# Reshaping a minibinder against a YlbF family regulator

The target, a YlbF family regulator from Lachnospiraceae: MDEITERVYALTEAMKENRDYQRYLFLEAELQKNRELKKQVDEFRLRNYYLQESDVDLYEAVDEVDREFQELQKIPVVNAYLDAELSVCKMIQRVLETISQEVQIAEPEI

The starting binder, 71 residues long: MSLAKLLREIRKFGGKKAAKLLLELIDKLVEAKDPEERAKYAEKLLKARRVFYRGISEEDLVEAIREKERQ

The site was largely helical. One stretch of the target, from Asn48 to Gln70, offered a short loop, a hydrophobic patch around Leu58, Tyr59 and Val62, and the acidic Asp63 and Asp66. The binder's second and third helices lay against this stretch, while its first helix reached another, around the target's Lys90, Gln93 and Glu97.

Every structure and outcome here is a computed prediction, untested in the lab. In each trial, a script made one or more replacements in the parent, meaning the best binder up to that point.

## Trial 1: Gly14Tyr

Gly14Tyr was predicted to strengthen binding greatly. The glycine, in the binder's first helix, had made no lasting contact. Tyrosine rested against the target's Leu86 and used its backbone to hydrogen-bond to target Gln52.

The binder's Glu24 and Lys28 also settled against target Tyr59, although Glu24 came near the similarly charged Asp57 of the target. Replacing a flexible glycine may have steadied the binder as well as adding contact surface. This design became the parent.

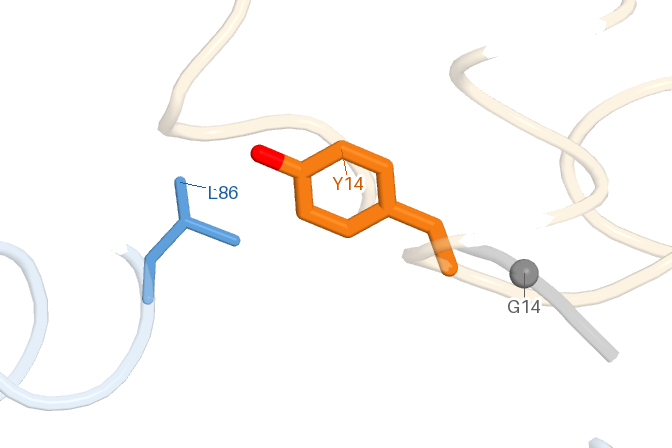
Gly14Tyr beside the target's Leu86, with the old residue in gray, the new one in orange and the target in blue. Dashes in these pictures mark polar contacts in a single prediction; the text follows the consensus of the predictions, so the two can differ.

## Trial 2: Glu9Lys/Arg54Pro

Together, Glu9Lys/Arg54Pro were expected to help. In the first helix, position 9 traded a salt bridge with the target's Lys90 for one with its Glu97, as suits a reversed charge. In a binder loop, Arg54 had engaged target Asn79, Leu82 and Asp83, whereas the compact proline leaned on target Leu86.

The binder's Phe13 shifted from target Lys90 to Leu96 and Glu97, its Lys12 gained a hydrogen bond to target Ser100, and its Tyr14 left Leu86. Neither replacement could be credited separately, and both were carried forward.

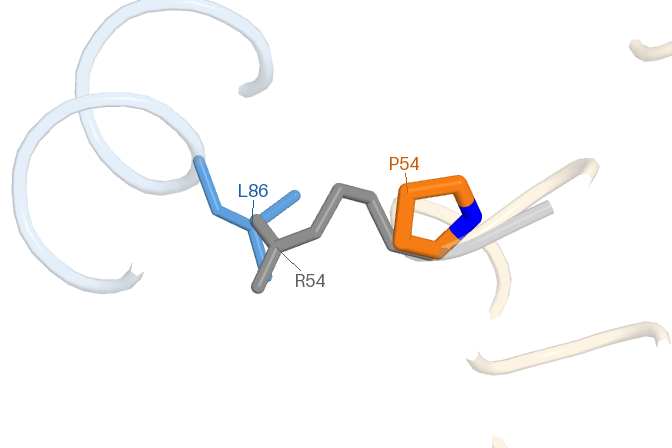
Arg54Pro near target Leu86, with the old binder laid onto the new pose.

## Trial 3: Lys12Arg

Lys12Arg left predicted binding about the same. Arginine kept this first-helix position's hydrogen bond to target Ser100 and added contact with target Leu96. Both side chains are long and positive, and apparently served similarly here. The parent was retained.

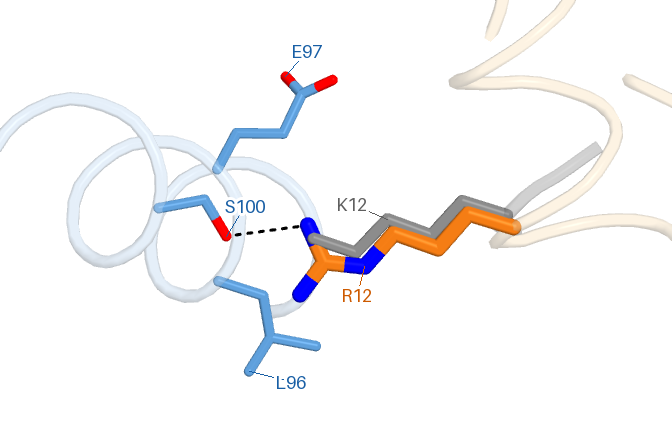
Lys12Arg with the target's Leu96, Glu97 and Ser100.

## Trial 4: Ile10Val/Lys12Arg/Ala18Arg

The combination Ile10Val/Lys12Arg/Ala18Arg was predicted to strengthen binding. In the second helix, Ala18 had only grazed the target's Gln52 and Leu58. Arginine lay against Leu58 and hydrogen-bonded to both the backbone and side chain of target Asn48, while its own backbone bonded to Gln52. The binder's Val51 and Phe52 also picked up Asn48, and its Tyr14 let go of Gln52.

Binder Arg12 added contact with target Leu96 and a salt bridge to Glu97, while position 10 had no consistent contact either way. Since Lys12Arg alone had been neutral, Arg18 was a plausible source of the gain, but it was not isolated. All three replacements entered the parent.

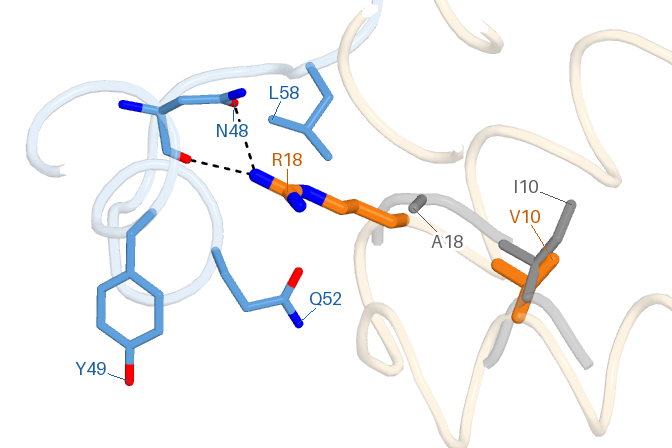
Ala18Arg and Ile10Val, shown with target Asn48, Tyr49, Gln52 and Leu58.

## Trial 5: Arg8Lys

Arg8Lys was expected to make little difference. Lysine formed a salt bridge from the first helix to target Glu107, where arginine had found no regular partner. Exposed charge pairs compete with water, which may explain why this one brought no clear benefit. The parent kept Arg8.

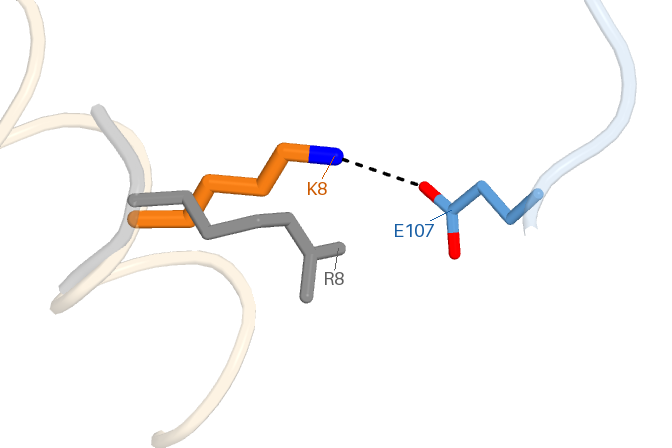
Arg8Lys and the target's Glu107.

## Trial 6: Arg50Lys

In the third helix, Arg50Lys was predicted to weaken binding. Lysine preserved the salt bridge to target Asp66 and added contact with target Phe69, while the binder's Lys47 sat less closely against target Asp63. Arginine's broad charged group may suit this acidic surface better, but the contacts gave no clear explanation. The replacement was dropped.

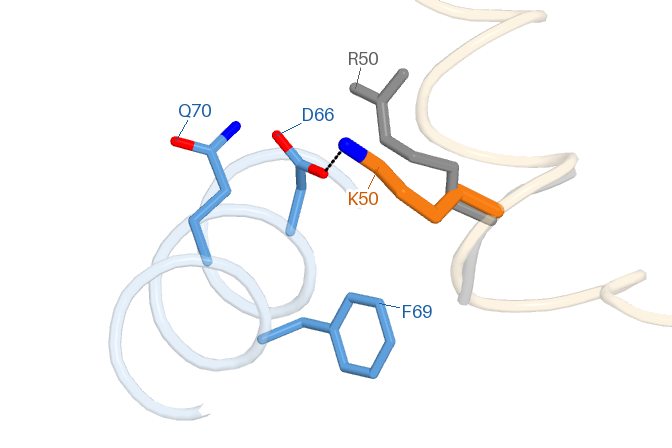
Arg50Lys beside target Asp66, Phe69 and Gln70.

## Trial 7: Lys17Arg/Lys20Glu

With Lys17Arg/Lys20Glu, predicted binding was essentially unchanged. From the second helix, Lys17 had hydrogen-bonded to the target backbone at Leu51, Ser54 and Val56 and lain along Gln52 and Leu58. Backbone carbonyls can accept hydrogen bonds from either basic side chain, and arginine reproduced the arrangement.

Binder position 20 had no stable contact before or after, and binder Arg18 lost its backbone bond to Gln52. Neither replacement was kept.

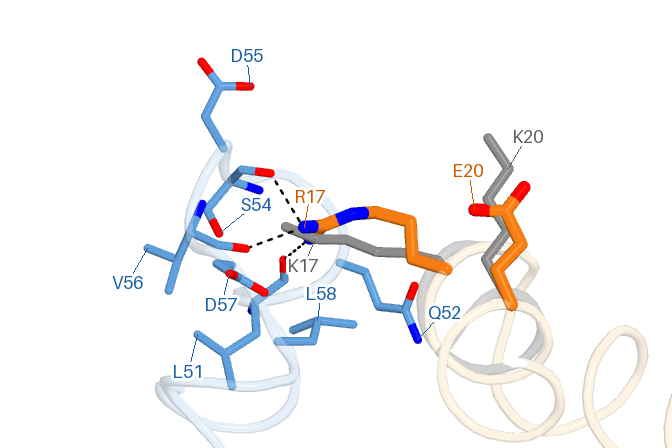
Lys17Arg and Lys20Glu, shown with target Leu51, Gln52 and Ser54 through Leu58.

## Trial 8: Lys17Arg/Leu25Ile/Asp34Thr

Lys17Arg/Leu25Ile/Asp34Thr was expected neither to help nor to hurt. Arg17 again matched lysine's contacts. Further along the second helix, isoleucine met target Tyr59 as leucine had, and binder loop position 34 stayed out of the interface. Among the surrounding shifts, binder Arg50 gained target Phe69 and binder Tyr41 lost Tyr59. The interface chemistry was largely conserved, and the parent stood.

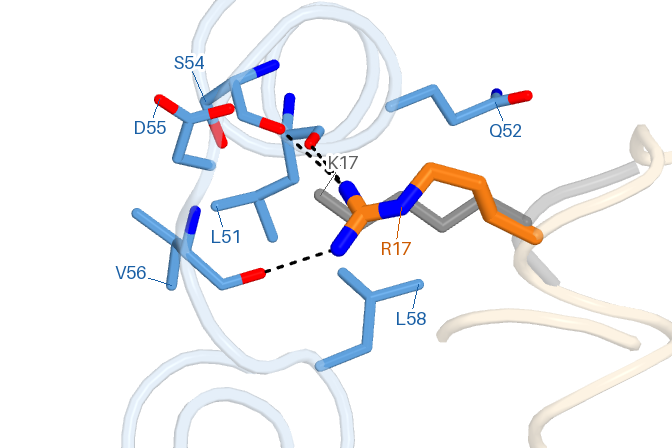
Lys17Arg among the target's Leu51, Gln52, Ser54, Asp55, Val56 and Leu58.

## Trial 9: Arg18Tyr/Arg66Glu

Arg18Tyr/Arg66Glu was predicted to weaken binding sharply. Tyrosine still bonded to the backbone of target Asn48 and touched Gln52 and Leu58, but the hydrogen bonds to the Asn48 side chain and to Gln52 disappeared. The binder's Phe52 also lost contact with Asn48, and its Lys47 loosened against target Asp63.

Position 66, in the binder's fourth helix, had no persistent contact in either form. That pointed toward position 18, though this trial could not separate the two. Both were discarded.

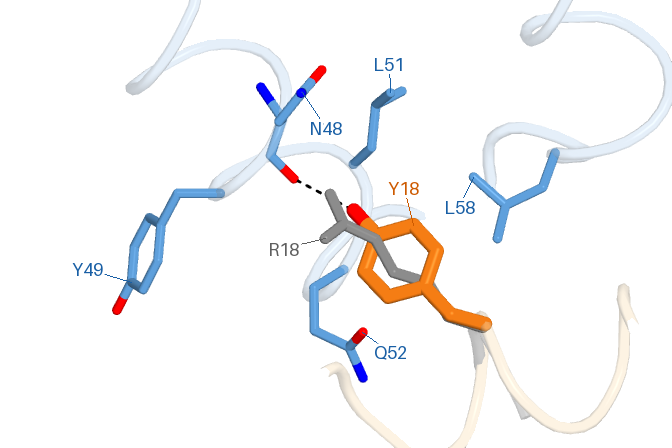
Arg18Tyr with target Asn48, Tyr49, Leu51, Gln52 and Leu58.

## Trial 10: Arg8Lys/Lys17Arg

No real change in binding was predicted for Arg8Lys/Lys17Arg. Lys8 again paired with target Glu107, and Arg17 held the target backbone as before. Binder Arg18 lost its bond to target Gln52, and binder Phe52 left target Asn48, suggesting that those losses could be tolerated. The parent stayed.

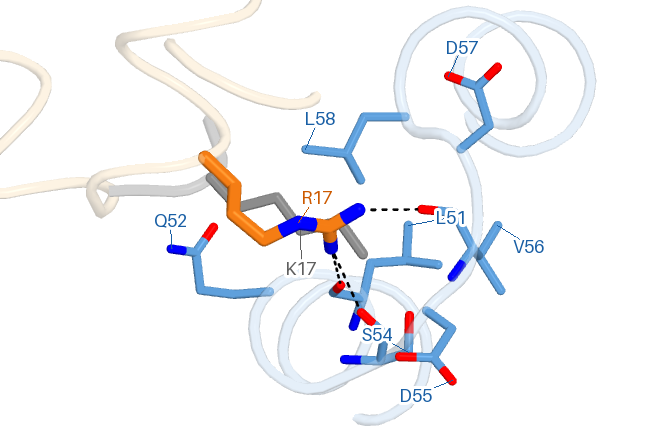
Lys17Arg next to target Leu51, Gln52 and Ser54 through Leu58.

## Trial 11: Arg18Tyr

On its own, Arg18Tyr was expected to hurt a great deal. The contacts changed as in trial 9, so this replacement was enough to produce a large setback. A rigid ring with a single hydroxyl probably could not engage target Asn48 as fully as flexible arginine, with its several hydrogen-bond donors. The parent kept Arg18.

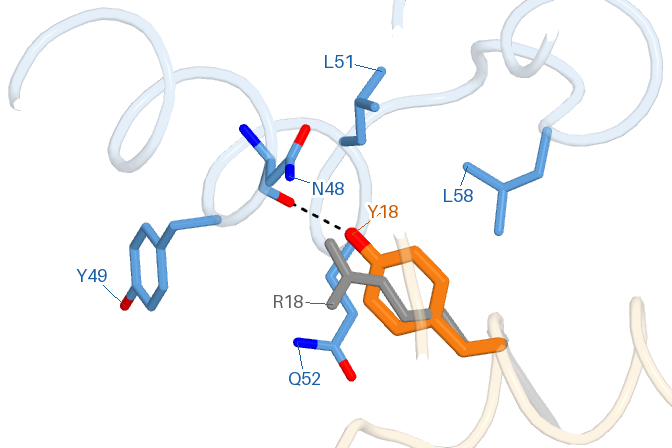
Arg18Tyr amid the target's Asn48, Tyr49, Leu51, Gln52 and Leu58.

## Trial 12: Arg8Lys/Arg18Tyr

The pair Arg8Lys/Arg18Tyr was predicted to weaken binding. Lys8 gained its salt bridge to target Glu107, but Tyr18 again lacked the bonds to the target's Asn48 side chain and Gln52. The setback was smaller than with tyrosine alone, perhaps because the binder's Lys47 and Phe52 kept their contacts. The pair was set aside.

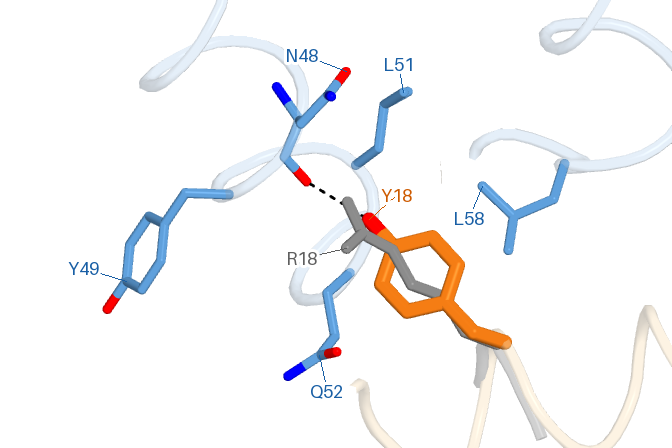
Arg18Tyr and nearby target residues, including Asn48, Gln52 and Leu58.

## Trial 13: Lys17Arg/Arg18Tyr/Leu25Ile

Lys17Arg/Arg18Tyr/Leu25Ile, all in the second helix, was expected to hurt. Arg17 and Ile25 preserved their predecessors' contacts, while Tyr18 shed the same hydrogen bonds as before. Binder Glu24 met target Tyr59, but binder Phe52 left target Leu58 and binder Lys47 eased away from target Asp63. Given trial 11, tyrosine was the likeliest cause, and the parent was unchanged.

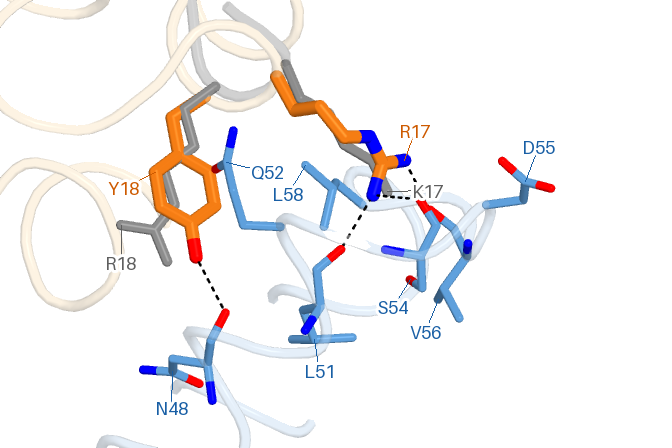
Lys17Arg and Arg18Tyr with target residues including Asn48, Gln52, Ser54 and Leu58.

## Trial 14: Lys5Glu

The charge reversal Lys5Glu had little effect on predicted binding. Lysine had merely brushed target Gln101 from the first helix, and glutamate made no sustained contact. The position was probably too peripheral for its charge to matter, and Lys5 remained.

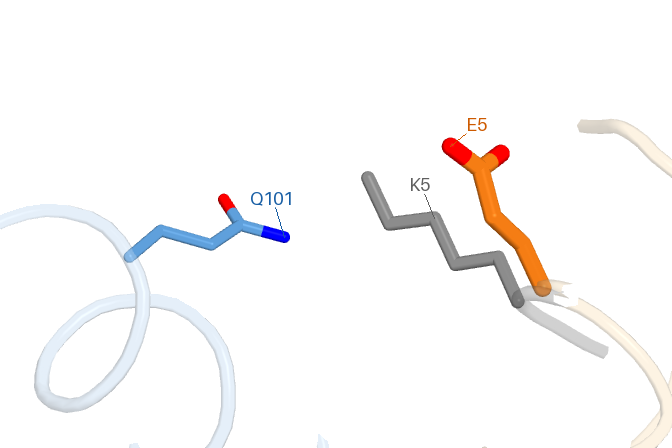
Lys5Glu and the target's Gln101.

## Trial 15: Arg18Tyr/Leu25Ile

Arg18Tyr/Leu25Ile was predicted to weaken binding substantially. Ile25 maintained contact with target Tyr59, which binder Glu24 also reached while coming close to the negative target Asp57. Tyr18 once more missed the bonds to the target's Asn48 side chain and Gln52.

Since neutral variants had also lost the Gln52 bond, the Asn48 bond was the better explanation for tyrosine's repeated cost. Neither replacement was adopted.

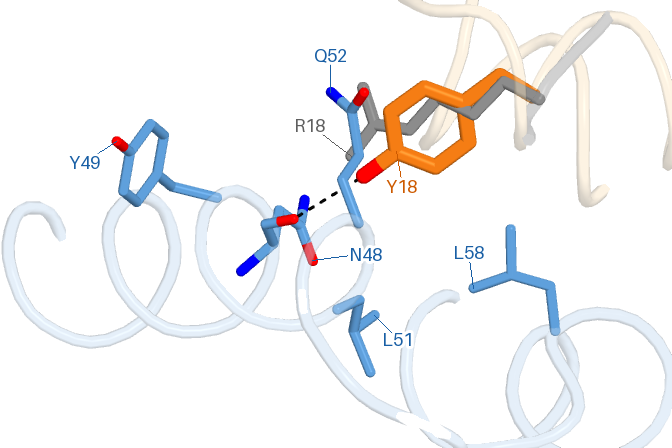
Arg18Tyr alongside target Asn48, Tyr49, Leu51, Gln52 and Leu58.

## Trial 16: Lys44Arg/Val51Met/Phe52Tyr

Lys44Arg/Val51Met/Phe52Tyr was expected to hurt severely. In the parent's third helix, Lys44 had bonded to the backbone of target Tyr59, lain across Tyr59 and Val62, and paired with Asp63. Binder Val51 had nestled against target Val65, Asp66 and Phe69, and binder Phe52 against target Asn48, Leu51, Leu58 and Val62.

The variant could not be placed reliably on the target, so its contacts were unknown. Larger side chains may have crowded a close-fitting surface, but no single replacement could be blamed. None was kept.

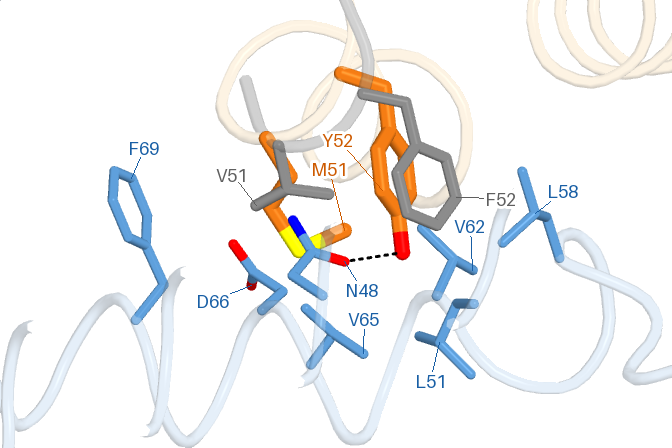
Val51Met and Phe52Tyr with target Asn48, Leu51, Leu58, Val62, Val65, Asp66 and Phe69.

## Trial 17: Tyr14Asp/Lys44Asn/Gly55Arg

Tyr14Asp/Lys44Asn/Gly55Arg was predicted to weaken binding greatly, and its bound arrangement was also uncertain. In the parent, Tyr14 had hydrogen-bonded to target Gln93, Lys44 had paired with target Asp63, and the loop residue Gly55 had skimmed target Leu86, Lys90 and Gln93.

Aspartate lacks tyrosine's reach, asparagine cannot form a salt bridge, and arginine needs far more room than glycine. Any of these could have contributed, and all were dropped.

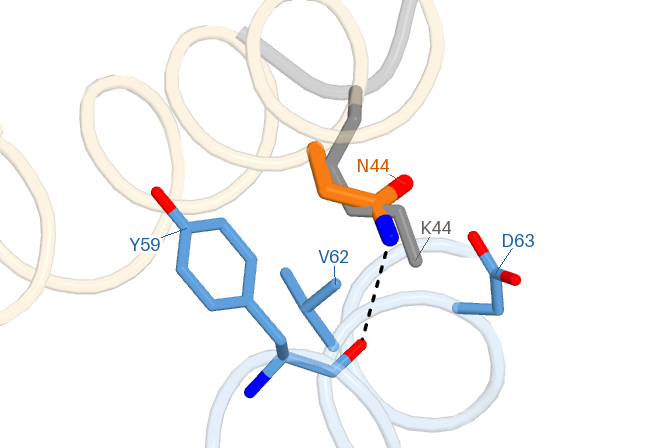
Lys44Asn with the target's Tyr59, Val62 and Asp63.

## Trial 18: Lys47Ala

Lys47Ala left expected binding roughly where it was. Alanine still touched target Asp66 from the third helix but gave up the salt bridge to target Asp63. That bridge seemed dispensable, possibly because binder Lys44 also paired with Asp63. The parent was retained.

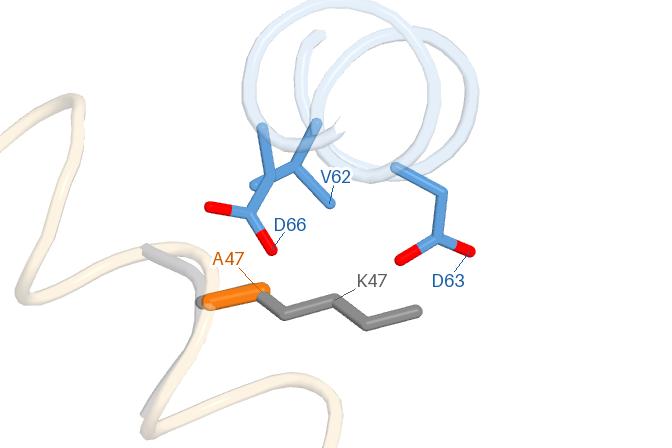
Lys47Ala near target Val62, Asp63 and Asp66.

## The resulting design

The best design came from trial 4 and carried Glu9Lys/Ile10Val/Lys12Arg/Gly14Tyr/Ala18Arg/Arg54Pro. It was predicted to bind far better than the starting binder, with a confidently modelled interface.

Its sequence: MSLAKLLRKVRRFYGKKRAKLLLELIDKLVEAKDPEERAKYAEKLLKARRVFYPGISEEDLVEAIREKERQ

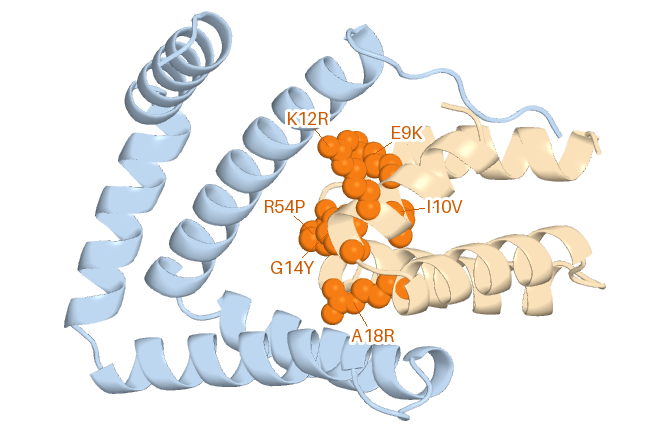
The whole final complex, with the target in pale blue, the binder in pale orange and side chains that differ from the start as orange spheres.

## What this target wants from a binder

The predictions favored long, positive hydrogen-bond donors on the binder's second helix: arginine at 18 for the target's Asn48, and lysine or arginine at 17 for the backbone in and beside the target's loop. Leucine and isoleucine at binder position 25 both suited target Tyr59.

On the first helix, tyrosine was strongly preferred to glycine at 14. The favored design also placed basic residues at 9 and 12, with Phe13, near the target's Leu96 and Glu97. Proline at binder position 54 met target Leu86, though it was tested only together with Lys9.

On the third helix, the predictions supported keeping arginine at 50 opposite target Asp66. Less directly, they supported leaving the binder's Lys44, Val51 and Phe52 in place over the hydrophobic patch and its acidic edge.

The replacements to avoid were Arg18Tyr, Arg50Lys and the combinations Lys44Arg/Val51Met/Phe52Tyr and Tyr14Asp/Lys44Asn/Gly55Arg. Binder positions 5, 8 and 47 tolerated the changes tried, and adding or removing a salt bridge at the latter two barely moved predicted binding.